The target is an MmcQ/YjbR family DNA-binding protein from Pseudomonadota.

Target sequence: MKFAEVRRHAMALPEVTEEPHHQYSSFRVRGKIFVTVPPDKEHLHIFVDEPHREQALALYPEFLEKVMWGGKVVGVRASLPSASPSVIRTLVRQAWQYKAPKSLVAASDPGRPSGGGEG

Starting nanobody, numbered sequentially along its chain: QVQLVESGGGMVQPGGSLRLSCAASGFTSSSYWESWVRRAPGKGPEWVSTIYARSGYKSYADSVKGRFTISRDNAKNTLYLQMNSLKPEDTALYYCARGEFDPDGELKEHWGQGTQVTVSS

This is the structural model for those sequences.
Amino acid sequence: MKFAEVRRHAMALPEVTEEPHHQYSSFRVRGKIFVTVPPDKEHLHIFVDEPHREQALALYPEFLEKVMWGGKVVGVRASLPSASPSVIRTLVRQAWQYKAPKSLVAASDPGRPSGGGEG
Amino acid sequence: QVQLVESGGGMVQPGGSLRLSCAASGFTSSSYWESWVRRAPGKGPEWVSTIYARSGYKSYADSVKGRFTISRDNAKNTLYLQMNSLKPEDTALYYCARGEFDPDGELKEHWGQGTQVTVSS
């Protein structure tokens, strides 16, 4: 999967902004980071909630690894060259849902919000 | 409390080699990556290479592939850039940087002061 495809998908989500930081980029929803891009543009950091994070790490270890801060798992790092595009799109959307205000998620979902939004 | 100090810059003729070092202090245990970034006269910053601490994965800009090698000595907490087959267009101020994310997903960047590399005949 190429970075341009990731950017297109992330920017299509409601109220997403892209903020560059020198050689890094971030995608935010109402100020909260849900995806960042290291300088190589060959990896993503995806800040998805714990249940989705743990499931994805178990299912796709070939292109996902843990992101740690202070001994705590806070997200996943995806290798884009080897990644399944459908899995990346799902994780990016899940991270957006995790970081977005619940009212925005509910307003944007043509069905109904999932029951697992608050931790 | 985090400090990055580059060294190893200097003047060299085309085709020559240099090894840059970046000594780190004050870091704690986290998933992080380290990068070399350069700034040529009159130009903006250009990413050169990245190494990821946990996986050991290495990546390079197309302009330096096959000539530059990033590496790390974990015992010395020191990042290296071996630069071979240097060209005049490699002339720049070379910075090391370390990136990590806090629990809120905010980027924490640390930058050194840079070391000058000059390639001229």

All structures and binding outcomes here are computed predictions, not measurements.

## Candidate 1

What happens when the binder takes Ser31Asn+Phe101Val, in CDR1 and CDR3?

Result: It comes out behind the starting design in the prediction. Ser31 originally rests against target Val67 and Met68 and hydrogen-bonds to the Met68 backbone, while Phe101 packs against target Thr36, His45 and Phe47. The candidate has no reliable placement on the target, and neither replacement can be singled out. The starting nanobody remains the working design.

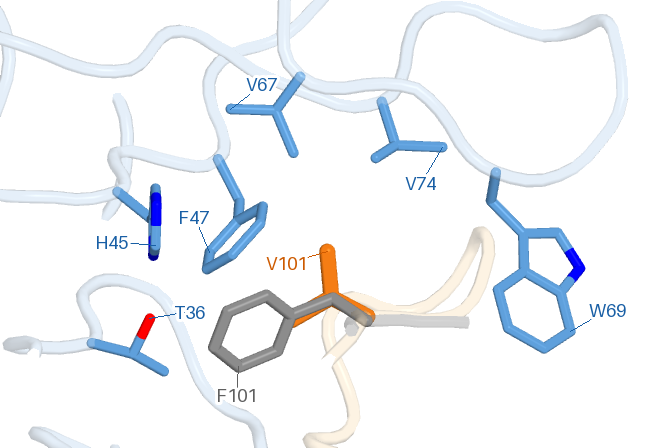
Phe101Val near target Thr36, His45 and Phe47, with the old side chain gray, the new one orange and target residues blue. Dashes in these pictures mark polar contacts in a single prediction; some don't hold up in repeat predictions, and the text doesn't count them.

## Candidate 2

How does Ser31Val fare alone?

Result: This is a poorer predicted binder, and its position on the target is uncertain. Valine is branched and lacks a hydroxyl, so it may fit less well where the small serine bonds to the backbone of target Met68.

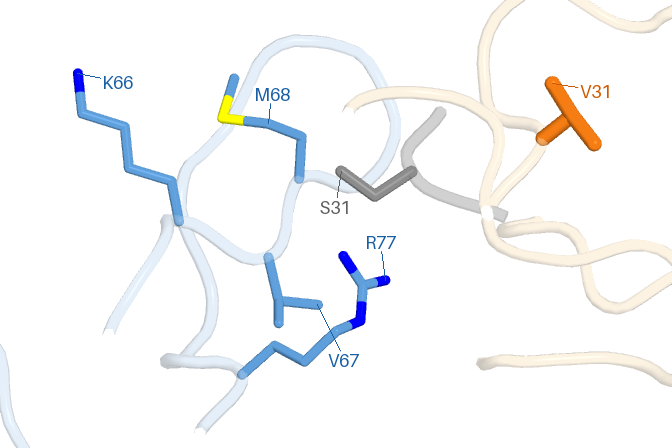
Ser31Val overlaid on the earlier pose, beside target Val67 and Met68.

## Candidate 3

What does Trp33Arg+Ser35Leu do in CDR1?

Result: The candidate is expected to be a weaker binder. Binder Trp33 hydrogen-bonds to target Tyr24 and lies against it and His45, whereas Ser35 only grazes that tyrosine. The new contacts are unresolved. Trading a broad ring for a flexible, charged chain may cost packing, though the bulkier leucine could also contribute.

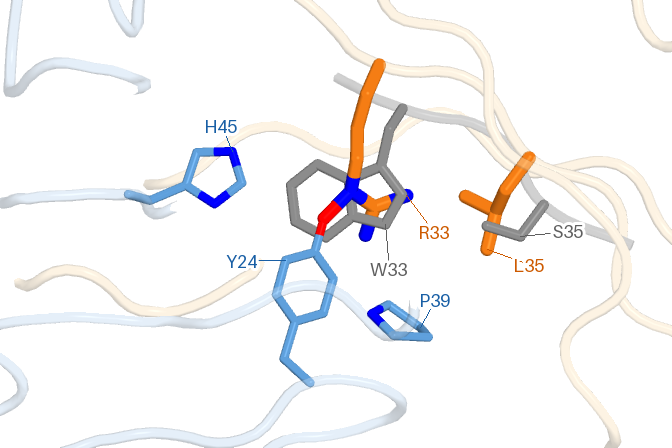
Trp33Arg+Ser35Leu near target Tyr24, Pro39 and His45.

## Candidate 4

What follows from Tyr52Asn+Leu107Val, in CDR2 and CDR3?

Result: The prediction puts this pair behind. Binder Tyr52 contacts target Pro38, His43 and Arg77 and hydrogen-bonds to Asp40, while Leu107 meets target His21 and Tyr24. Shorter side chains may not reach these partners, but there is no dependable pose to confirm it.

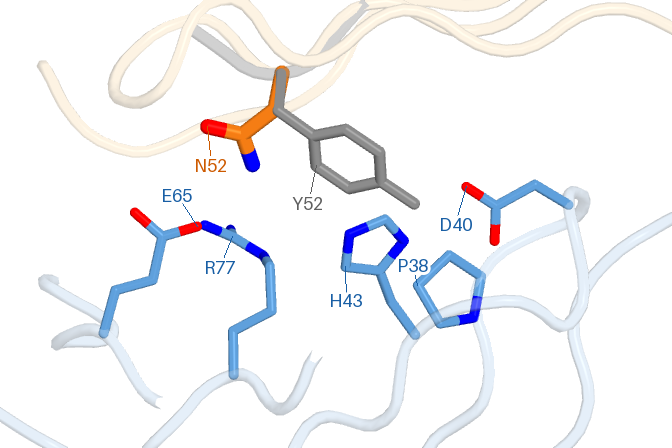
Tyr52Asn overlaid on the earlier pose, among target Pro38, Asp40, His43 and Arg77.

## Candidate 5

How does the binder respond to Phe101Ala in CDR3?

Result: It becomes a poorer predicted binder, with no settled placement. Alanine removes the ring that covers target Thr36, His45 and Phe47, which suggests that filling this partly aromatic patch matters.

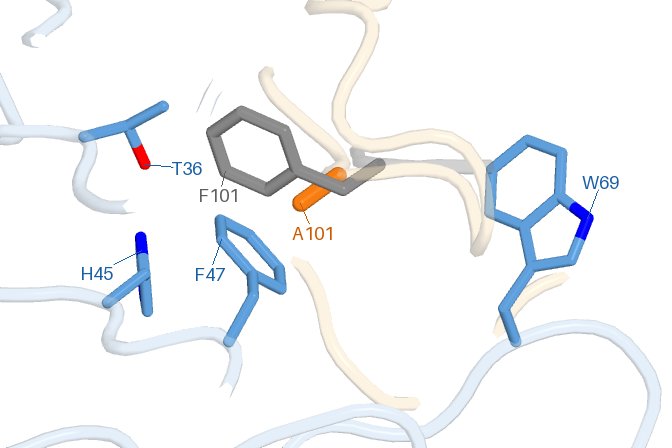
Phe101Ala beside target Thr36, His45, Phe47 and Trp69.

## Candidate 6

What about Ser59Thr+Leu107Tyr, in CDR2 and CDR3?

Result: A weaker binder is expected. Ser59 hydrogen-bonds to target Asp40, and Leu107 sits against target His21 and Tyr24. Both replacements add bulk at existing contacts, so crowding is plausible, although the modeled complex is too uncertain to show it.

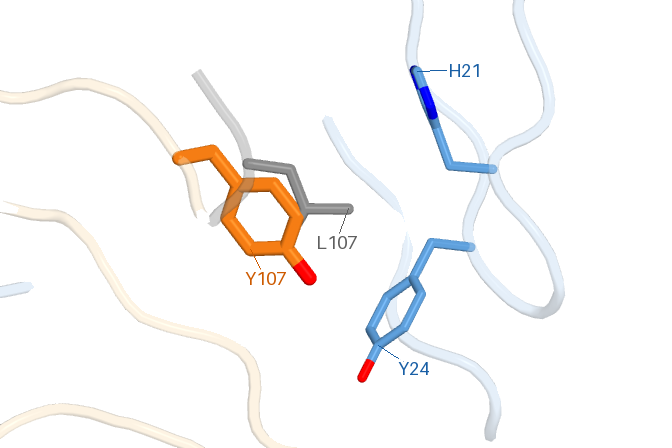
Leu107Tyr overlaid on the earlier pose, near target His21 and Tyr24.

## Candidate 7

Where does Ser31Ile+Tyr52Leu leave the design?

Result: It comes out behind in the prediction, without a trustworthy pose. These hydrocarbon side chains cannot reproduce the hydrogen bonds from Ser31 to the target's Met68 backbone or from Tyr52 to target Asp40. Either loss could matter.

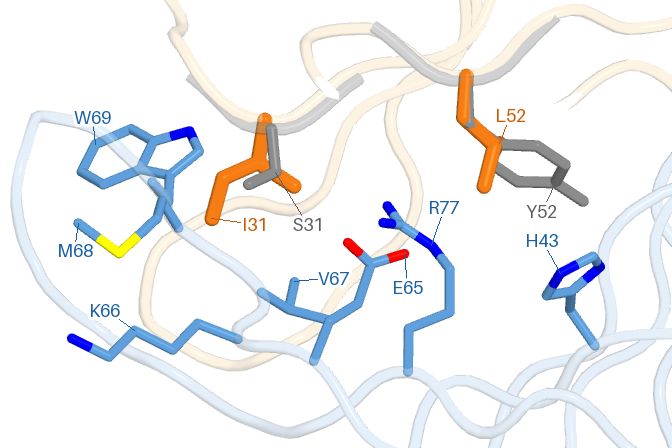
Ser31Ile+Tyr52Leu overlaid on the earlier pose, with target His43, Val67, Met68 and Arg77.

## Candidate 8

What is the effect of Ser30Asn in CDR1?

Result: Predicted binding is about level, and the replacement is not kept. Ser30 only brushes target Met68 and Gly70, and asparagine finds no lasting partner, so little seems to be at stake. Elsewhere, binder Glu100 gains contact with target Trp69, while binder Phe101 loses its backbone hydrogen bond to that residue.

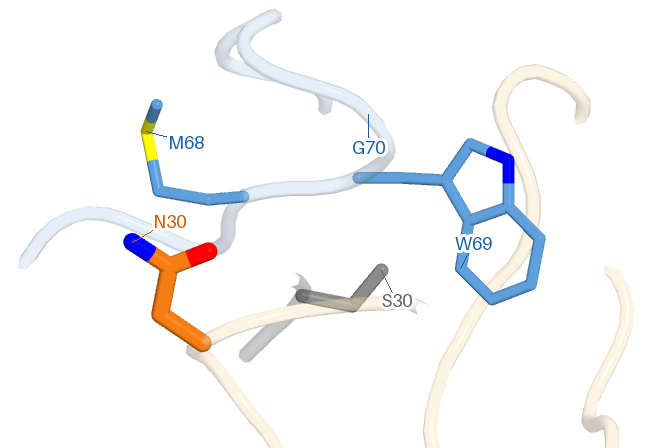
Ser30Asn near target Met68, Trp69 and Gly70.

## Candidate 9

How does Tyr57Trp in CDR2 compare?

Result: It comes out ahead in the prediction and becomes the working design. Tyrosine touches target His43 and hydrogen-bonds to Glu42. Tryptophan gives up that bond but spreads across target His43, Phe63, Glu65, Arg77 and Ser79, and binder Ser55 gains a backbone hydrogen bond to Glu65. The larger ring's coverage probably outweighs the losses, which include binder Trp33 against target His45 and binder Tyr52 against target Pro38.

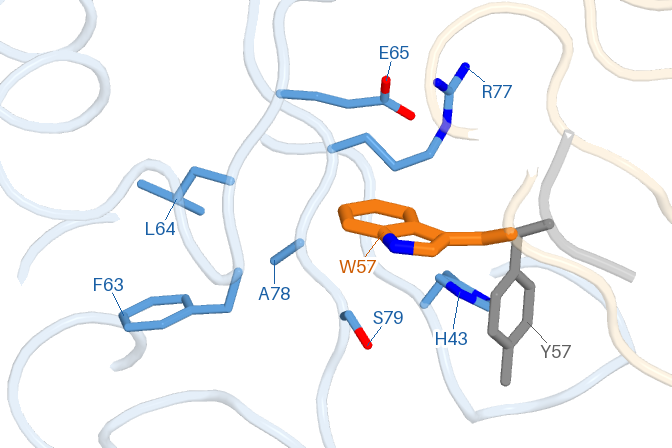
Tyr57Trp among target His43, Phe63, Glu65, Arg77 and Ser79.

## Candidate 10

What comes of Ser55Gly+Asp102Gly, in CDR2 and CDR3?

Result: The prediction is essentially unchanged, and the working design stays. Gly55 loses serine's hydrogen bonds to target Glu65, and Gly102 only skims target Trp69, where aspartate packs. Gains elsewhere may compensate, including a salt bridge from binder Asp104 to target Lys99.

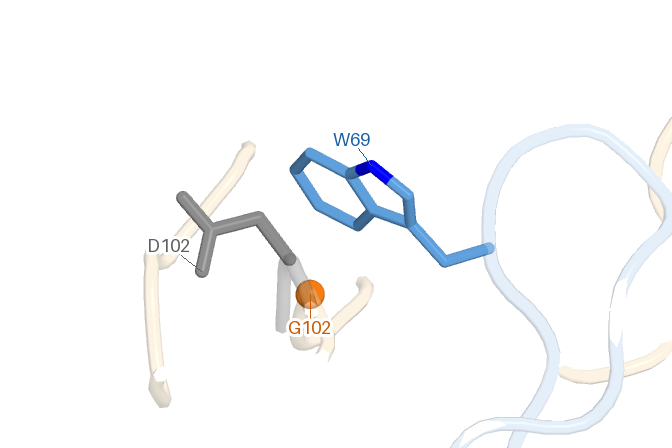
Asp102Gly beside target Trp69.

## Candidate 11

How does CDR3 take Lys108Met+Glu109Gln?

Result: This is a far poorer predicted binder. In the working design, Lys108 leans on target Trp69 and Glu109 lightly touches target His22. Both charges disappear, but the candidate cannot be placed reliably, and these modest contacts do not explain so large a drop.

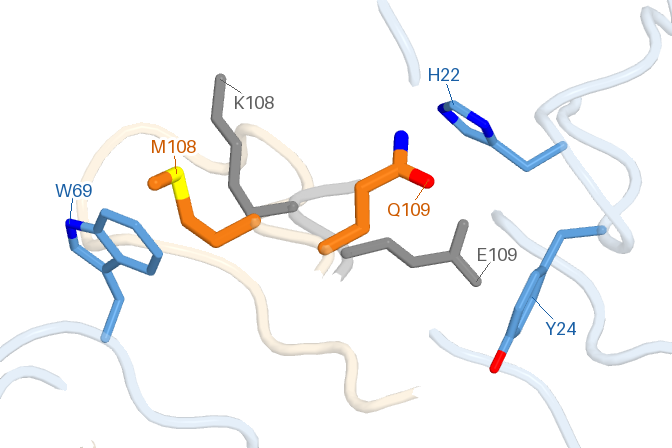
Lys108Met+Glu109Gln overlaid on the earlier pose, near target His22, Tyr24 and Trp69.

## Candidate 12

What happens with Tyr52Gln+Glu100Val?

Result: The candidate falls far behind in the prediction, and its contacts are uncertain. It gives up the Tyr52 ring against target His43 and Arg77, the hydroxyl suited to target Asp40, and the glutamate beside target Trp69. Asparagine, leucine and glutamine at binder position 52 all accompany setbacks, hinting that tyrosine suits the site, though none is tested alone.

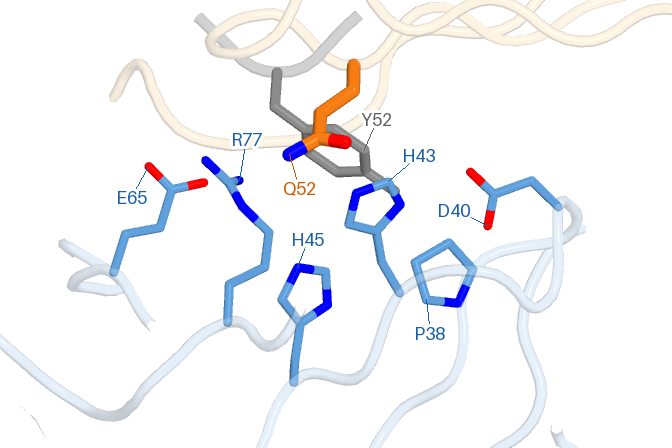
Tyr52Gln near target Asp40, His43 and Arg77.

## Candidate 13

What does Asp102Glu+Asp104Met do in CDR3?

Result: It is expected to give a much weaker binder. Asp102 rests on target Trp69, while Asp104 just reaches target Ile33 and Lys99. Longer side chains might disturb the loop's shape, but without a credible pose the cause remains open.

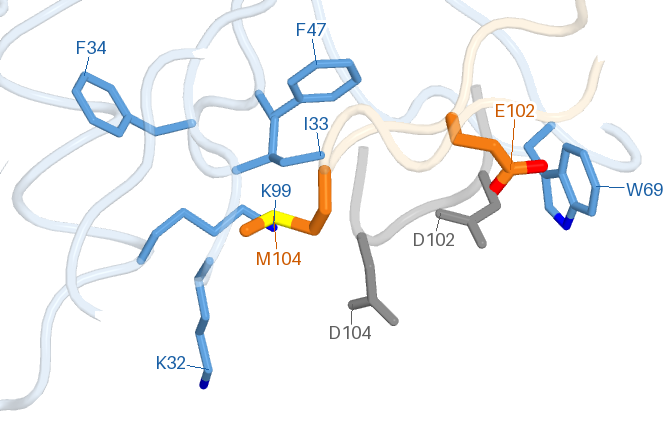
Asp102Glu+Asp104Met overlaid on the earlier pose, with target Ile33, Trp69 and Lys99.

## Candidate 14

How does Arg54Gly+Gly105Leu, in CDR2 and CDR3, fare?

Result: It is a better predicted binder, and both replacements join the working design. Position 54 is marginal to the interface before and after. Leu105 turns glycine's glancing contacts into packing against target Phe47 and Val74, a good hydrophobic match. CDR1 contacts also change: Ser29 and Ser31 gain backbone-to-backbone hydrogen bonds with target Gly70 and Met68, respectively, while binder Trp33 loses its hold on target Tyr24. Leucine is a plausible contributor, but its effect is not isolated.

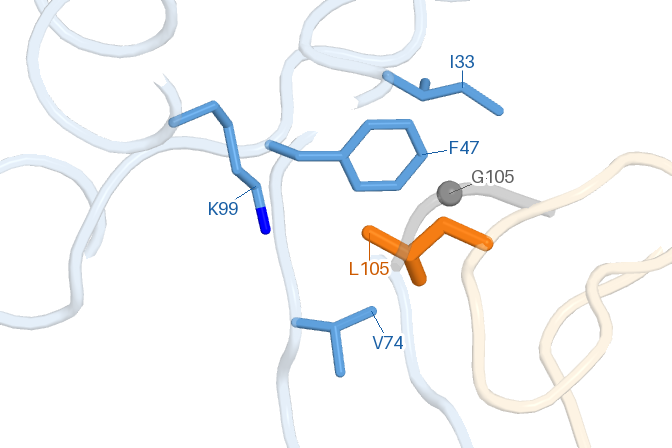
Gly105Leu near target Ile33, Phe47, Val74 and Lys99.

## Candidate 15

What follows from Ser29Asn+Glu109Arg, in CDR1 and CDR3?

Result: The pair comes out far behind in the prediction, with no clear binding position. In the working design, Ser29 shares a backbone hydrogen bond with target Gly70, and Glu109 lies against target Tyr24. This and the Glu109Gln candidate both remove a negative charge at 109, which may matter, though each carries another replacement.

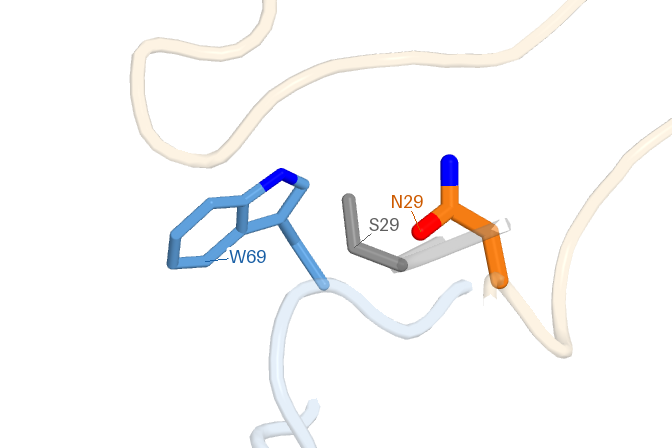
Ser29Asn overlaid on the earlier pose, near target Trp69.

## Candidate 16

What does the added hydroxyl of Phe101Tyr do?

Result: A much weaker binder is expected. Tyrosine keeps phenylalanine's contacts with target His45, Phe47 and Val67 and adds hydrogen bonds to target Thr36 and His45. Binder Trp33 regains target Tyr24, while binder Ser29 loses its bond to target Gly70 and Ser30 its packing on target Trp69. These contacts do not explain the large decline. One possibility is that burying the hydroxyl costs more than its hydrogen bonds repay.

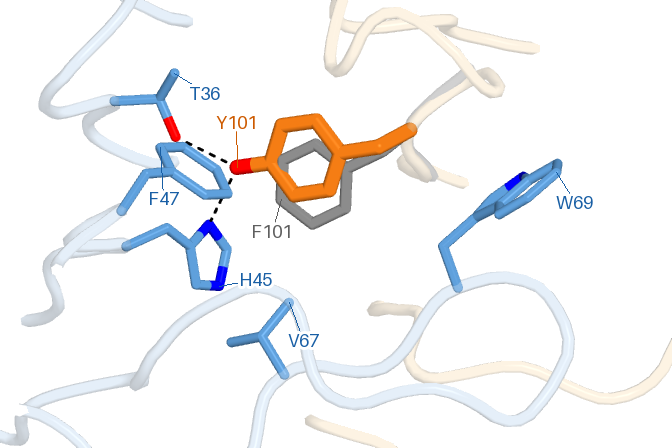
Phe101Tyr among target Thr36, His45, Phe47, Val67 and Trp69.

## Candidate 17

How does Ala53Asn+Gly99Ala, in CDR2 and CDR3, compare?

Result: It is expected to be a stronger binder, and both replacements are kept. Neither original residue touches the target consistently. Asn53 now hydrogen-bonds to target Arg77, a natural donor for its amide oxygen, and Ala99 grazes target Gln23. The backbone of binder Tyr32 also bonds to Arg77. These polar links may explain the gain, though alanine could help by stiffening CDR3.

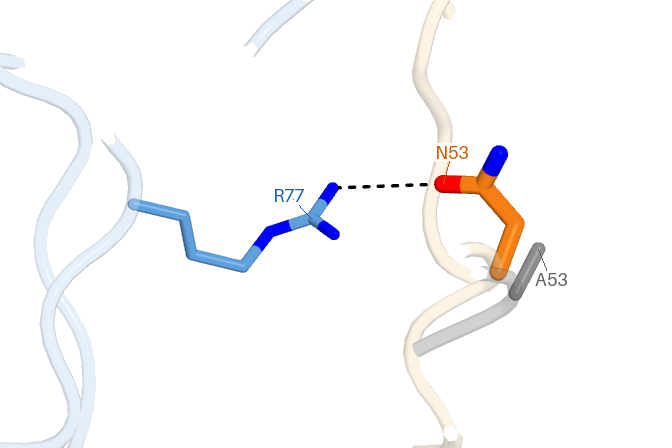
Ala53Asn beside target Arg77.

## What does this target want from a binder?

The best design carries Ala53Asn+Arg54Gly+Tyr57Trp+Gly99Ala+Gly105Leu. It is a far better predicted binder than the start, with an interface modeled at moderate confidence.

Final sequence: QVQLVESGGGMVQPGGSLRLSCAASGFTSSSYWESWVRRAPGKGPEWVSTIYNGSGWKSYADSVKGRFTISRDNAKNTLYLQMNSLKPEDTALYYCARAEFDPDLELKEHWGQGTQVTVSS

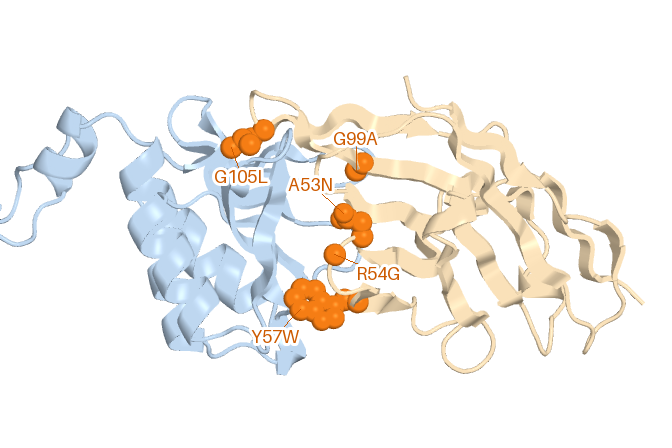
The final complex, with the target pale blue, the binder pale orange and side chains that differ from the start as orange spheres.

The predictions favor large aromatic side chains at two binder positions tested singly: tryptophan at 57, spanning the target surface around His43, Phe63 and Arg77, and phenylalanine at 101, against target His45, Phe47 and Val67. They also favor a small serine at 31, bonded to the target's Met68 backbone.

Paired replacements give less direct support for hydrophobic Leu105 against target Phe47 and Val74, and for polar Asn53 at target Arg77. On similar evidence, the predictions favor keeping binder Trp33 and Leu107 against target Tyr24, and binder Tyr52 and Ser59 bonded to target Asp40.

They disfavor shrinking Phe101 or giving it a hydroxyl, and enlarging Ser31. More tentatively, they disfavor removing the binder's rings at 33 and 52 or its negative charge at 109, and lengthening Asp102 and Asp104 together. Extra hydrogen bonds alone do not ensure better predicted binding.